Shaping a nanobody against barstar

The nanobody in this example covers a glutamate-rich helix, a neighboring strand and a spot on a second helix of its target, the Auraticoccus version of barstar, inhibitor of the ribonuclease barnase.

Target sequence: MSDPASLLEGTDRAAVVRALGAPQEVAEELALVGWTVAWLPPVTDLDAFYAALGEVLGRRHLGANLDALWDVLGDLTAPTVLLWPGWDELAVADPRGTARLLRVLEQRAADPGLAPVATVLL

Starting nanobody: QVQLQESGGGLVQAGGSLRLSCAASGSTLSRFVVGWYRQAPGKEREQVAGITGFNRTKYADSVKGRFTISRDNDTVYLQMNSLKPEDTAVYYCAAIEFSISGIIPSKRYWGQGTQVTVSS

In silico complex, binder last:
């Protein structure tokens, strides 16, 4: 069984990965190896996702759209992991919105010119 | 607010040992990720060792085999053996707080630092 920190260490770049494990243990292992951990709650719609993301990243006026998502992720200057237990609640409620969201996260993770941003789906 | 206090620093001869302690006022460190960091004059602060609330540990390559991080319920320790002059630095304790319902991603608290000087 691969732990989430080991999966992220296996590349020179961040990734979007699915993992198993208690959220507290996963968060602590990621922090131990140097990630800033951003905890996202379970949500059931995109507006709730963007509200939660804005809160966690300290962006009071984060727009609820993919351009705003791209921009806020681009502004991060430290290695950051979005830890998202219960991500599948949004996937069930809005499969297409979730798929577009995850594609943006994967594109951000693959950018070698920016600080690493990874996502761990629990 | 969590306030951290380091203790145990001082002057020691090369080859000697010191034990650093980190304690939190008004709280325990049992559920924190705790790290020891050091900063020598003119250098960037670097992580030396870390320990999770589940006792997973990590060490910088430069101290593996010589330093040991451990904890009891209230206090995190750094046992430093076989000290070298290049270990001379101010040593800082940092604690990382997590909450599943937290407002910010992780909150890092720093101590004031304790000087370790290793003479040759």
């Amino acid at each position: 069984m691969s732990d989430p920190a080991s999966l992220l260490e296996g590349t020179d770049r961040a990734a979007v990965v699915r993992a198993l494990g208690a959220p507290q243990e996963v968060a602590e292992e990621l922090a131990l190896v140097g990630w800033t951990v951003a905890w996202l709650p379970p949500v059931t719609d995109l507006d709730a996702f963007y509200a939660a993301l804005g809160e966690v990243l300290g962006r009071r006026h984060l727009g609820a759209n993919l351009d705003a998502l791209w921009d806020v992720l681009g502004d991060l200057t430290a290695p950051t992991v979005l830890l998202w237990p219960g991500w599948d609640e949004l996937a069930v409620a809005d499969p297409r919105g979730t798929a577009r969201l995850l594609r943006v996260l994967e594109q951000r993770a693959a950018d070698p010119g920016l600080a690493p941003v990874a996502t761990v789906l629990l | 607010q969590v306030q951290l206090q380091e203790s145990g620093g001082g002057l020691v001869q090369a080859g000697g040992s010191l034990r650093l302690s980190c304690a939190a006022s008004g709280s325990t460190l049992s559920r924190f990720v705790v790290g020891w960091y050091r900063q020598a004059p003119g250098k960037e602060r670097e992580q030396v060792a870390g320990i999770t609330g589940f006792n997973r540990t990590k060490y910088a390559d430069s101290v593996k085999g010589r330093f040991t991080i451990s904890r009891d319920n209230d206090t995190v320790y750094l046992q430093m053996n076989s000290l070298k002059p290049e270990d001379t630095a101010v040593y800082y304790c940092a604690a990382i707080e997590f909450s599943i319902s937290g407002i910010i991603p992780s909150k890092r608290y720093w101590g004031q630092g304790t000087q370790v000087t290793v003479s040759s």

Initially, CDR1 and CDR2 lie along the helix around target E28 and L32, while CDR3 reaches the strand at target V37 to W39. Numbering runs sequentially along each chain, without an antibody scheme, and residues belong to the nanobody unless marked as the target's. All structures and binding effects here are computed, not measured. Each variant is built on the best design so far, called the template, and compared with it.

1. G53S/G102R replaces two glycines: G53 hydrogen-bonds to target E28 through its backbone, and G102 has no lasting contact. Predicted binding is stronger, and the variant becomes the template. S53 keeps the backbone bond and adds another to the same glutamate, while R102 finds no steady partner. The serine is the likelier contributor, although the swaps are not separated.

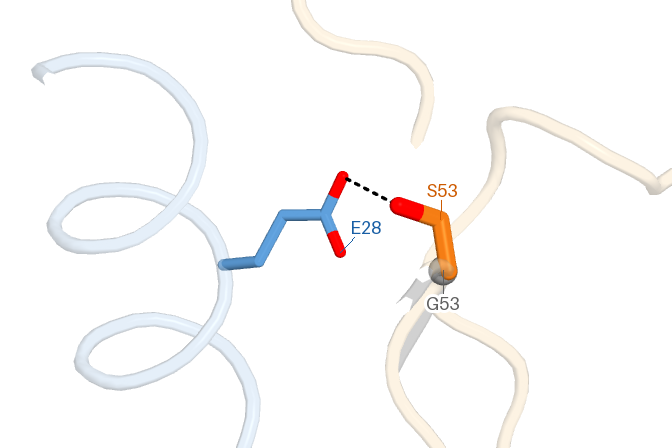
G53S beside target E28, with the old side chain in gray, the new one in orange and the target in blue. Only one of the repeated predictions is pictured each time, with dashes for its possible hydrogen bonds; only those that persist from model to model count as bonds in the text.

2. I104S/P105R alters neighbors at target V56, which I104 grazes and P105 rests against. The calculation favors the pair, and both are kept. S104 forms a backbone-to-backbone hydrogen bond with target W39, though F98 loses touch with that tryptophan. R105 lies against target T36, A38 and L57 and bonds to the backbone of target V56 and L57. Longer pairing with the strand may underlie the gain.

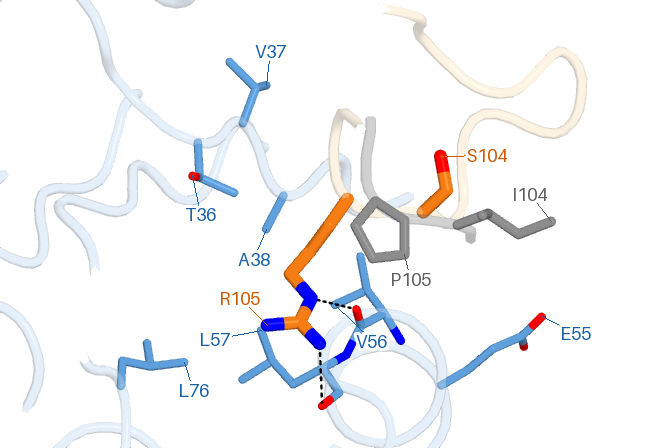
I104S/P105R with target T36, V37, A38, V56 and L57.

3. In F54Q/R102Y, the outgoing F54 covers target E25, E28 and E29, while R102, in this template, bonds to target Q24 and leans on target W39. The variant underperforms in silico. Q54 only brushes target E28, and Y102 meets target P41, P42 and P85. Those prolines apparently cannot repay the lost contacts.

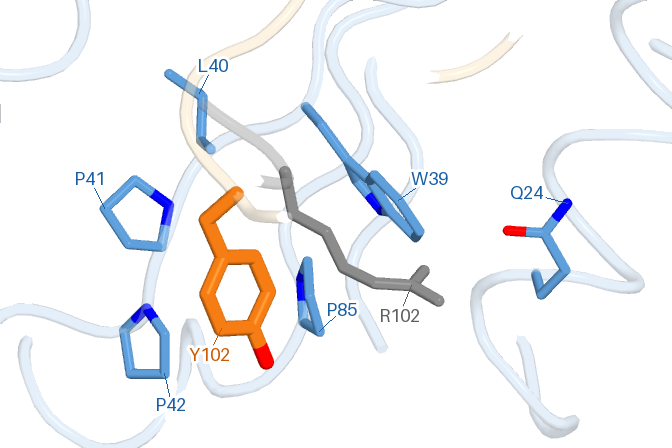
R102Y among target Q24, W39, P41, P42 and P85.

4. S53G/F54Y removes the hydroxyl bonded to target E28 and adds one to the ring covering the glutamates. Predicted affinity decreases sharply. G53 retains only the backbone bond, Y54 misses target E29, and R105 loses its bond to target L57. Either swap could loosen the hold on the helix.

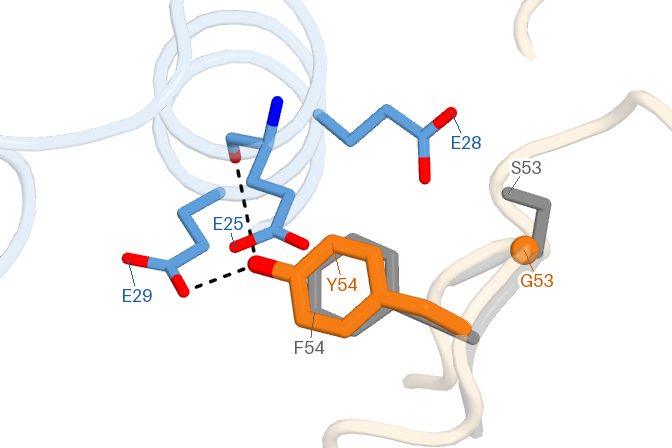
S53G/F54Y facing target E25, E28 and E29.

5. F98H/R105F changes a ring that contacts target A27, E28, A31 and V37, along with the arginine bonded to target V56 and L57. Predicted binding is weaker. H98 gives up target A31 but gains a backbone bond to target W39. F105 preserves the arginine's packing without its hydrogen bonds, and S106 loses a bond to target V37. These polar losses may contribute.

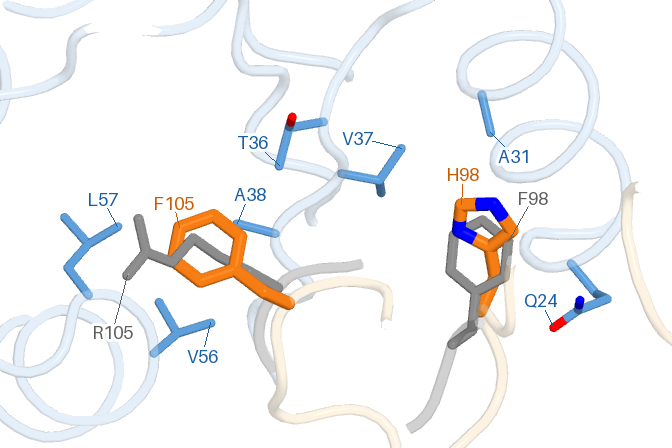
F98H/R105F near target A31, T36, V37, A38 and L57.

6. F98H/R108L pairs the same ring replacement with a swap of R108, which skims target A31 and G34. This combination is disfavored by the calculation. H98 touches target A27, V37 and W39, L108 makes no stable contact, I100 gains target W39, and R105 loses its bond to target L57. Histidine may be too polar for this patch, but it is never tested alone.

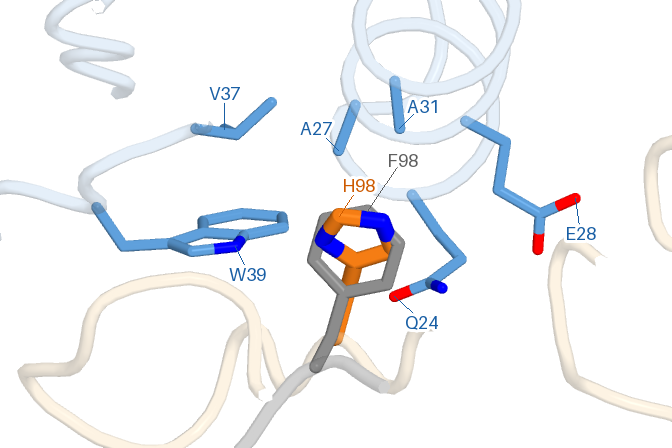
F98H with target A27, E28, A31, V37 and W39.

7. V33Y/T57Y enlarges V33, seated on target E28 and L32, and T57, at the fringe of that leucine. The pair is predicted to be severely damaging, and no reliable binding arrangement emerges. With no contacts to inspect, crowding at position 33 is only a plausible guess.

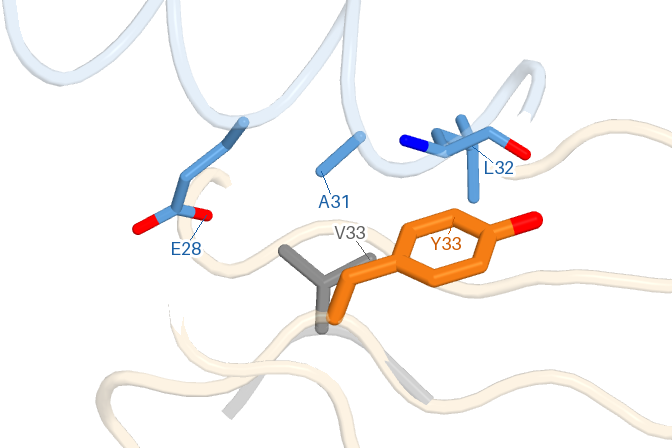
V33Y superimposed on the template's pose, beside target E28, A31 and L32.

8. F98A/I103V trims the ring lying between the target's helix and strand, and shortens I103, which contacts target P41, E55 and V56. Predicted affinity increases, so both swaps enter the template. A98 and I100 make backbone bonds to target Q24, and I100 settles against target W39, which V103 just grazes. R105 loses its bond to target L57. Less bulk may let the loop seat its backbone better.

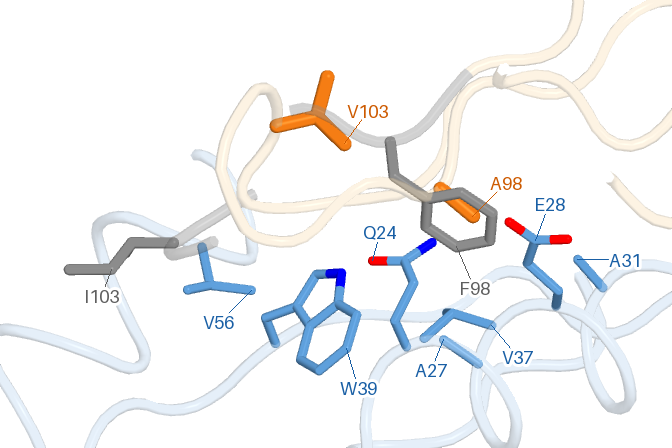
F98A/I103V with target Q24, A27, E28, A31, V37, W39 and V56.

9. I96P puts proline in place of a side chain resting on target A31. Predicted binding is much weaker. That contact disappears, the nanobody shifts, and the backbone bonds of A98 and I100 to target Q24 and of S104 to target W39 break. Proline's constrained backbone probably distorts CDR3.

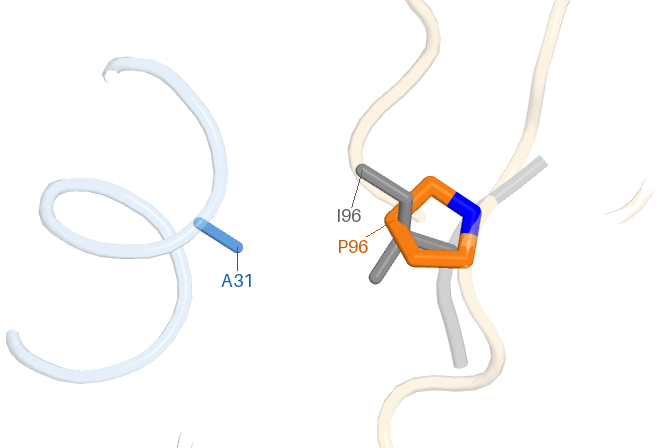
I96P next to target A31.

10. G50F/S104W introduces rings at G50, marginally in touch with target L32, and S104, which pairs with target W39 and contacts target V56. The calculation strongly disfavors it. F50 now presses on target L32, while T52 loses target E28 and L32. W104 keeps the serine's contacts and adds target E55, and F54 and R108 also gain contacts. Displacement of T52 may outweigh these additions.

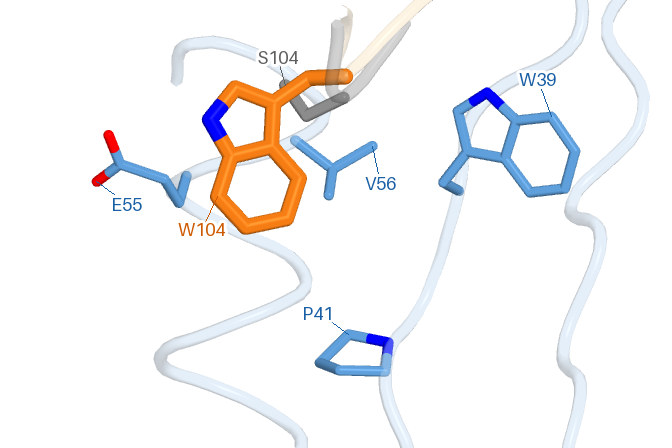
S104W among target W39, P41, E55 and V56.

11. G50M/T57I places larger hydrophobic groups at two positions that scarcely reach target L32. It underperforms by a wide margin in silico. M50 meets the leucine, and I57 has no persistent partner. The contacts do not explain the drop, but together with variant 10 it suggests little room at position 50.

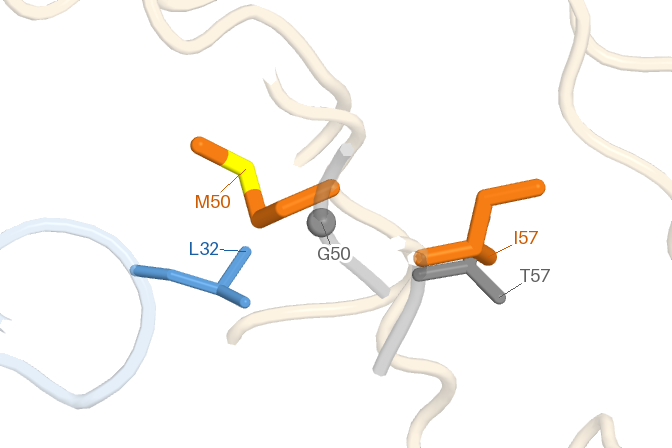
G50M/T57I around target L32.

12. I96L exchanges the isoleucine on target A31 for its isomer. Predicted affinity decreases steeply. L96 still touches target A31, and nanobody V33 now does too, so the contacts offer no clear cause. Isoleucine's branching near the backbone may support the base of CDR3 as neither leucine nor proline can.

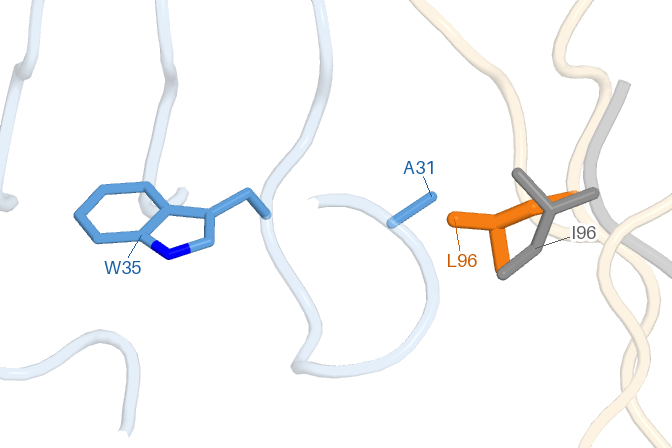
I96L with target A31 and W35.

13. S53I/S106G replaces two hydrogen-bonding serines, S53 at target E28 and S106 at the backbone of target V37. Predicted binding is far weaker, and the nanobody cannot be placed with confidence. Losing hydroxyls at both helix and strand is a likely cause, though their shares are unknown.

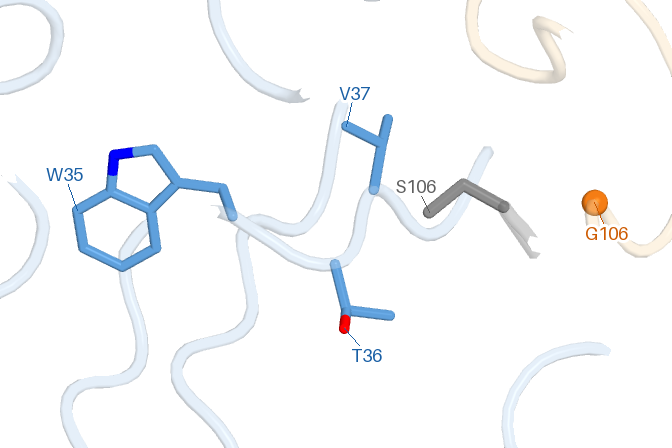
S106G superimposed on the template's pose, beside target W35, T36 and V37.

14. R105V shortens the side chain lying across target T36, A38 and L57. The swap is predicted to be advantageous and joins the template. V105 nestles against target A38 and V56. Arginine no longer makes its earlier hydrogen bonds by this stage, so a compact nonpolar group probably suits the site better.

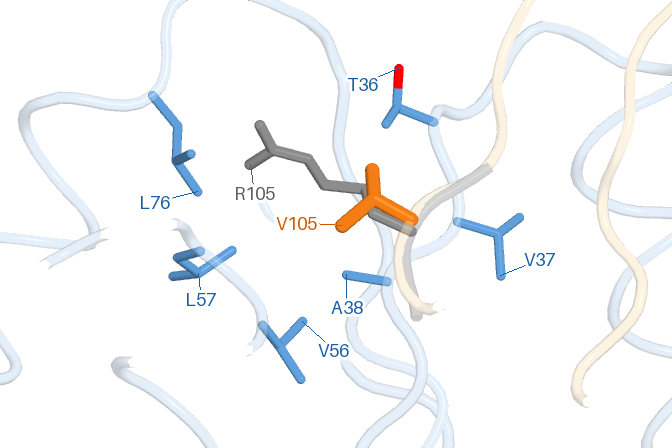
R105V with target T36, A38, V56 and L57.

15. I100T/S106F changes I100, which bonds to target Q24 and rests on target W39, and the serine bonded to target V37. A large decrease in predicted affinity follows. T100 hardly reaches either partner, and A98 loses the backbone bond it makes to target W39 in this template. F106 keeps its backbone pairing and touches target A27, V37 and W39, but lacks the hydroxyl. The added packing seems a poor trade for hydrogen bonds.

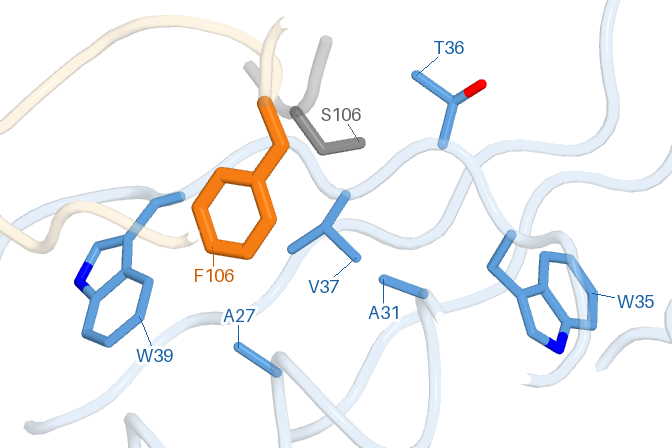
S106F among target A27, A31, V37 and W39.

16. R56G removes the side chain that forms a salt bridge with target E29. It is predicted to be tolerated, with about the same binding, and the template stays unchanged. G56 lightly brushes target L32, and F54 trades target E29 for target Q24. The bridge may add little because water competes for its charges.

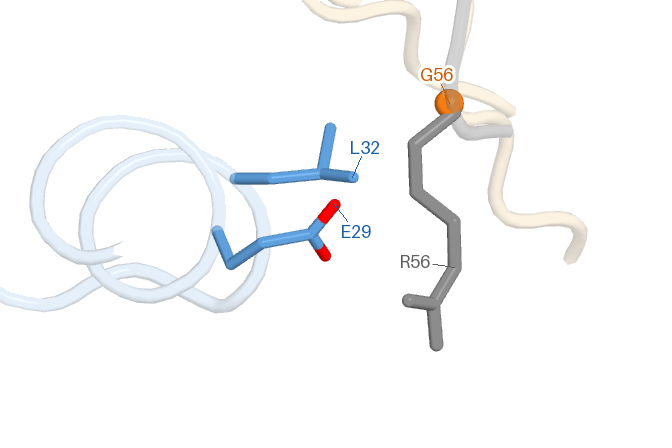
R56G near target E29 and L32.

The best design is variant 14, which carries G53S/F98A/G102R/I103V/I104S/P105V relative to the start. Its predicted binding is far stronger than the original's, and its interface is modelled with confidence.

Final nanobody: QVQLQESGGGLVQAGGSLRLSCAASGSTLSRFVVGWYRQAPGKEREQVAGITSFNRTKYADSVKGRFTISRDNDTVYLQMNSLKPEDTAVYYCAAIEASISRVSVSKRYWGQGTQVTVSS

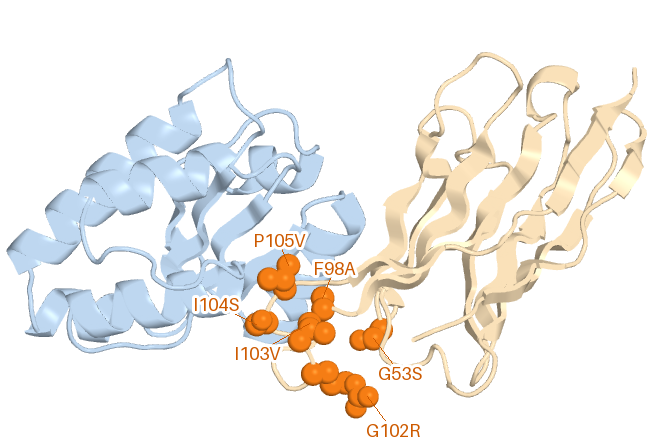
The final complex, with the target in pale blue, the nanobody in pale orange and side chains that differ from the start as orange spheres.

Along the target's helix, the predictions favor a small hydrogen-bond donor at nanobody position 53 for target E28, phenylalanine at 54 across the glutamates, and the modest V33 and T52 against target L32. Isoleucine is strongly preferred over leucine or proline at 96, whereas the R56 salt bridge appears optional.

Along the strand, they favor a CDR3 that bonds through its backbone: small residues at 98 and 104 for target W39, serine at 106 for target V37, and a hydrophobic I100 spanning target Q24 and W39. A compact nonpolar side chain at 105 suits target A38 and V56. They argue against bulk at 33, 50, 53, 104 and 106, and against histidine at 98. Only positions 56, 96 and 105 are tested singly, so the other preferences are inferred from paired swaps.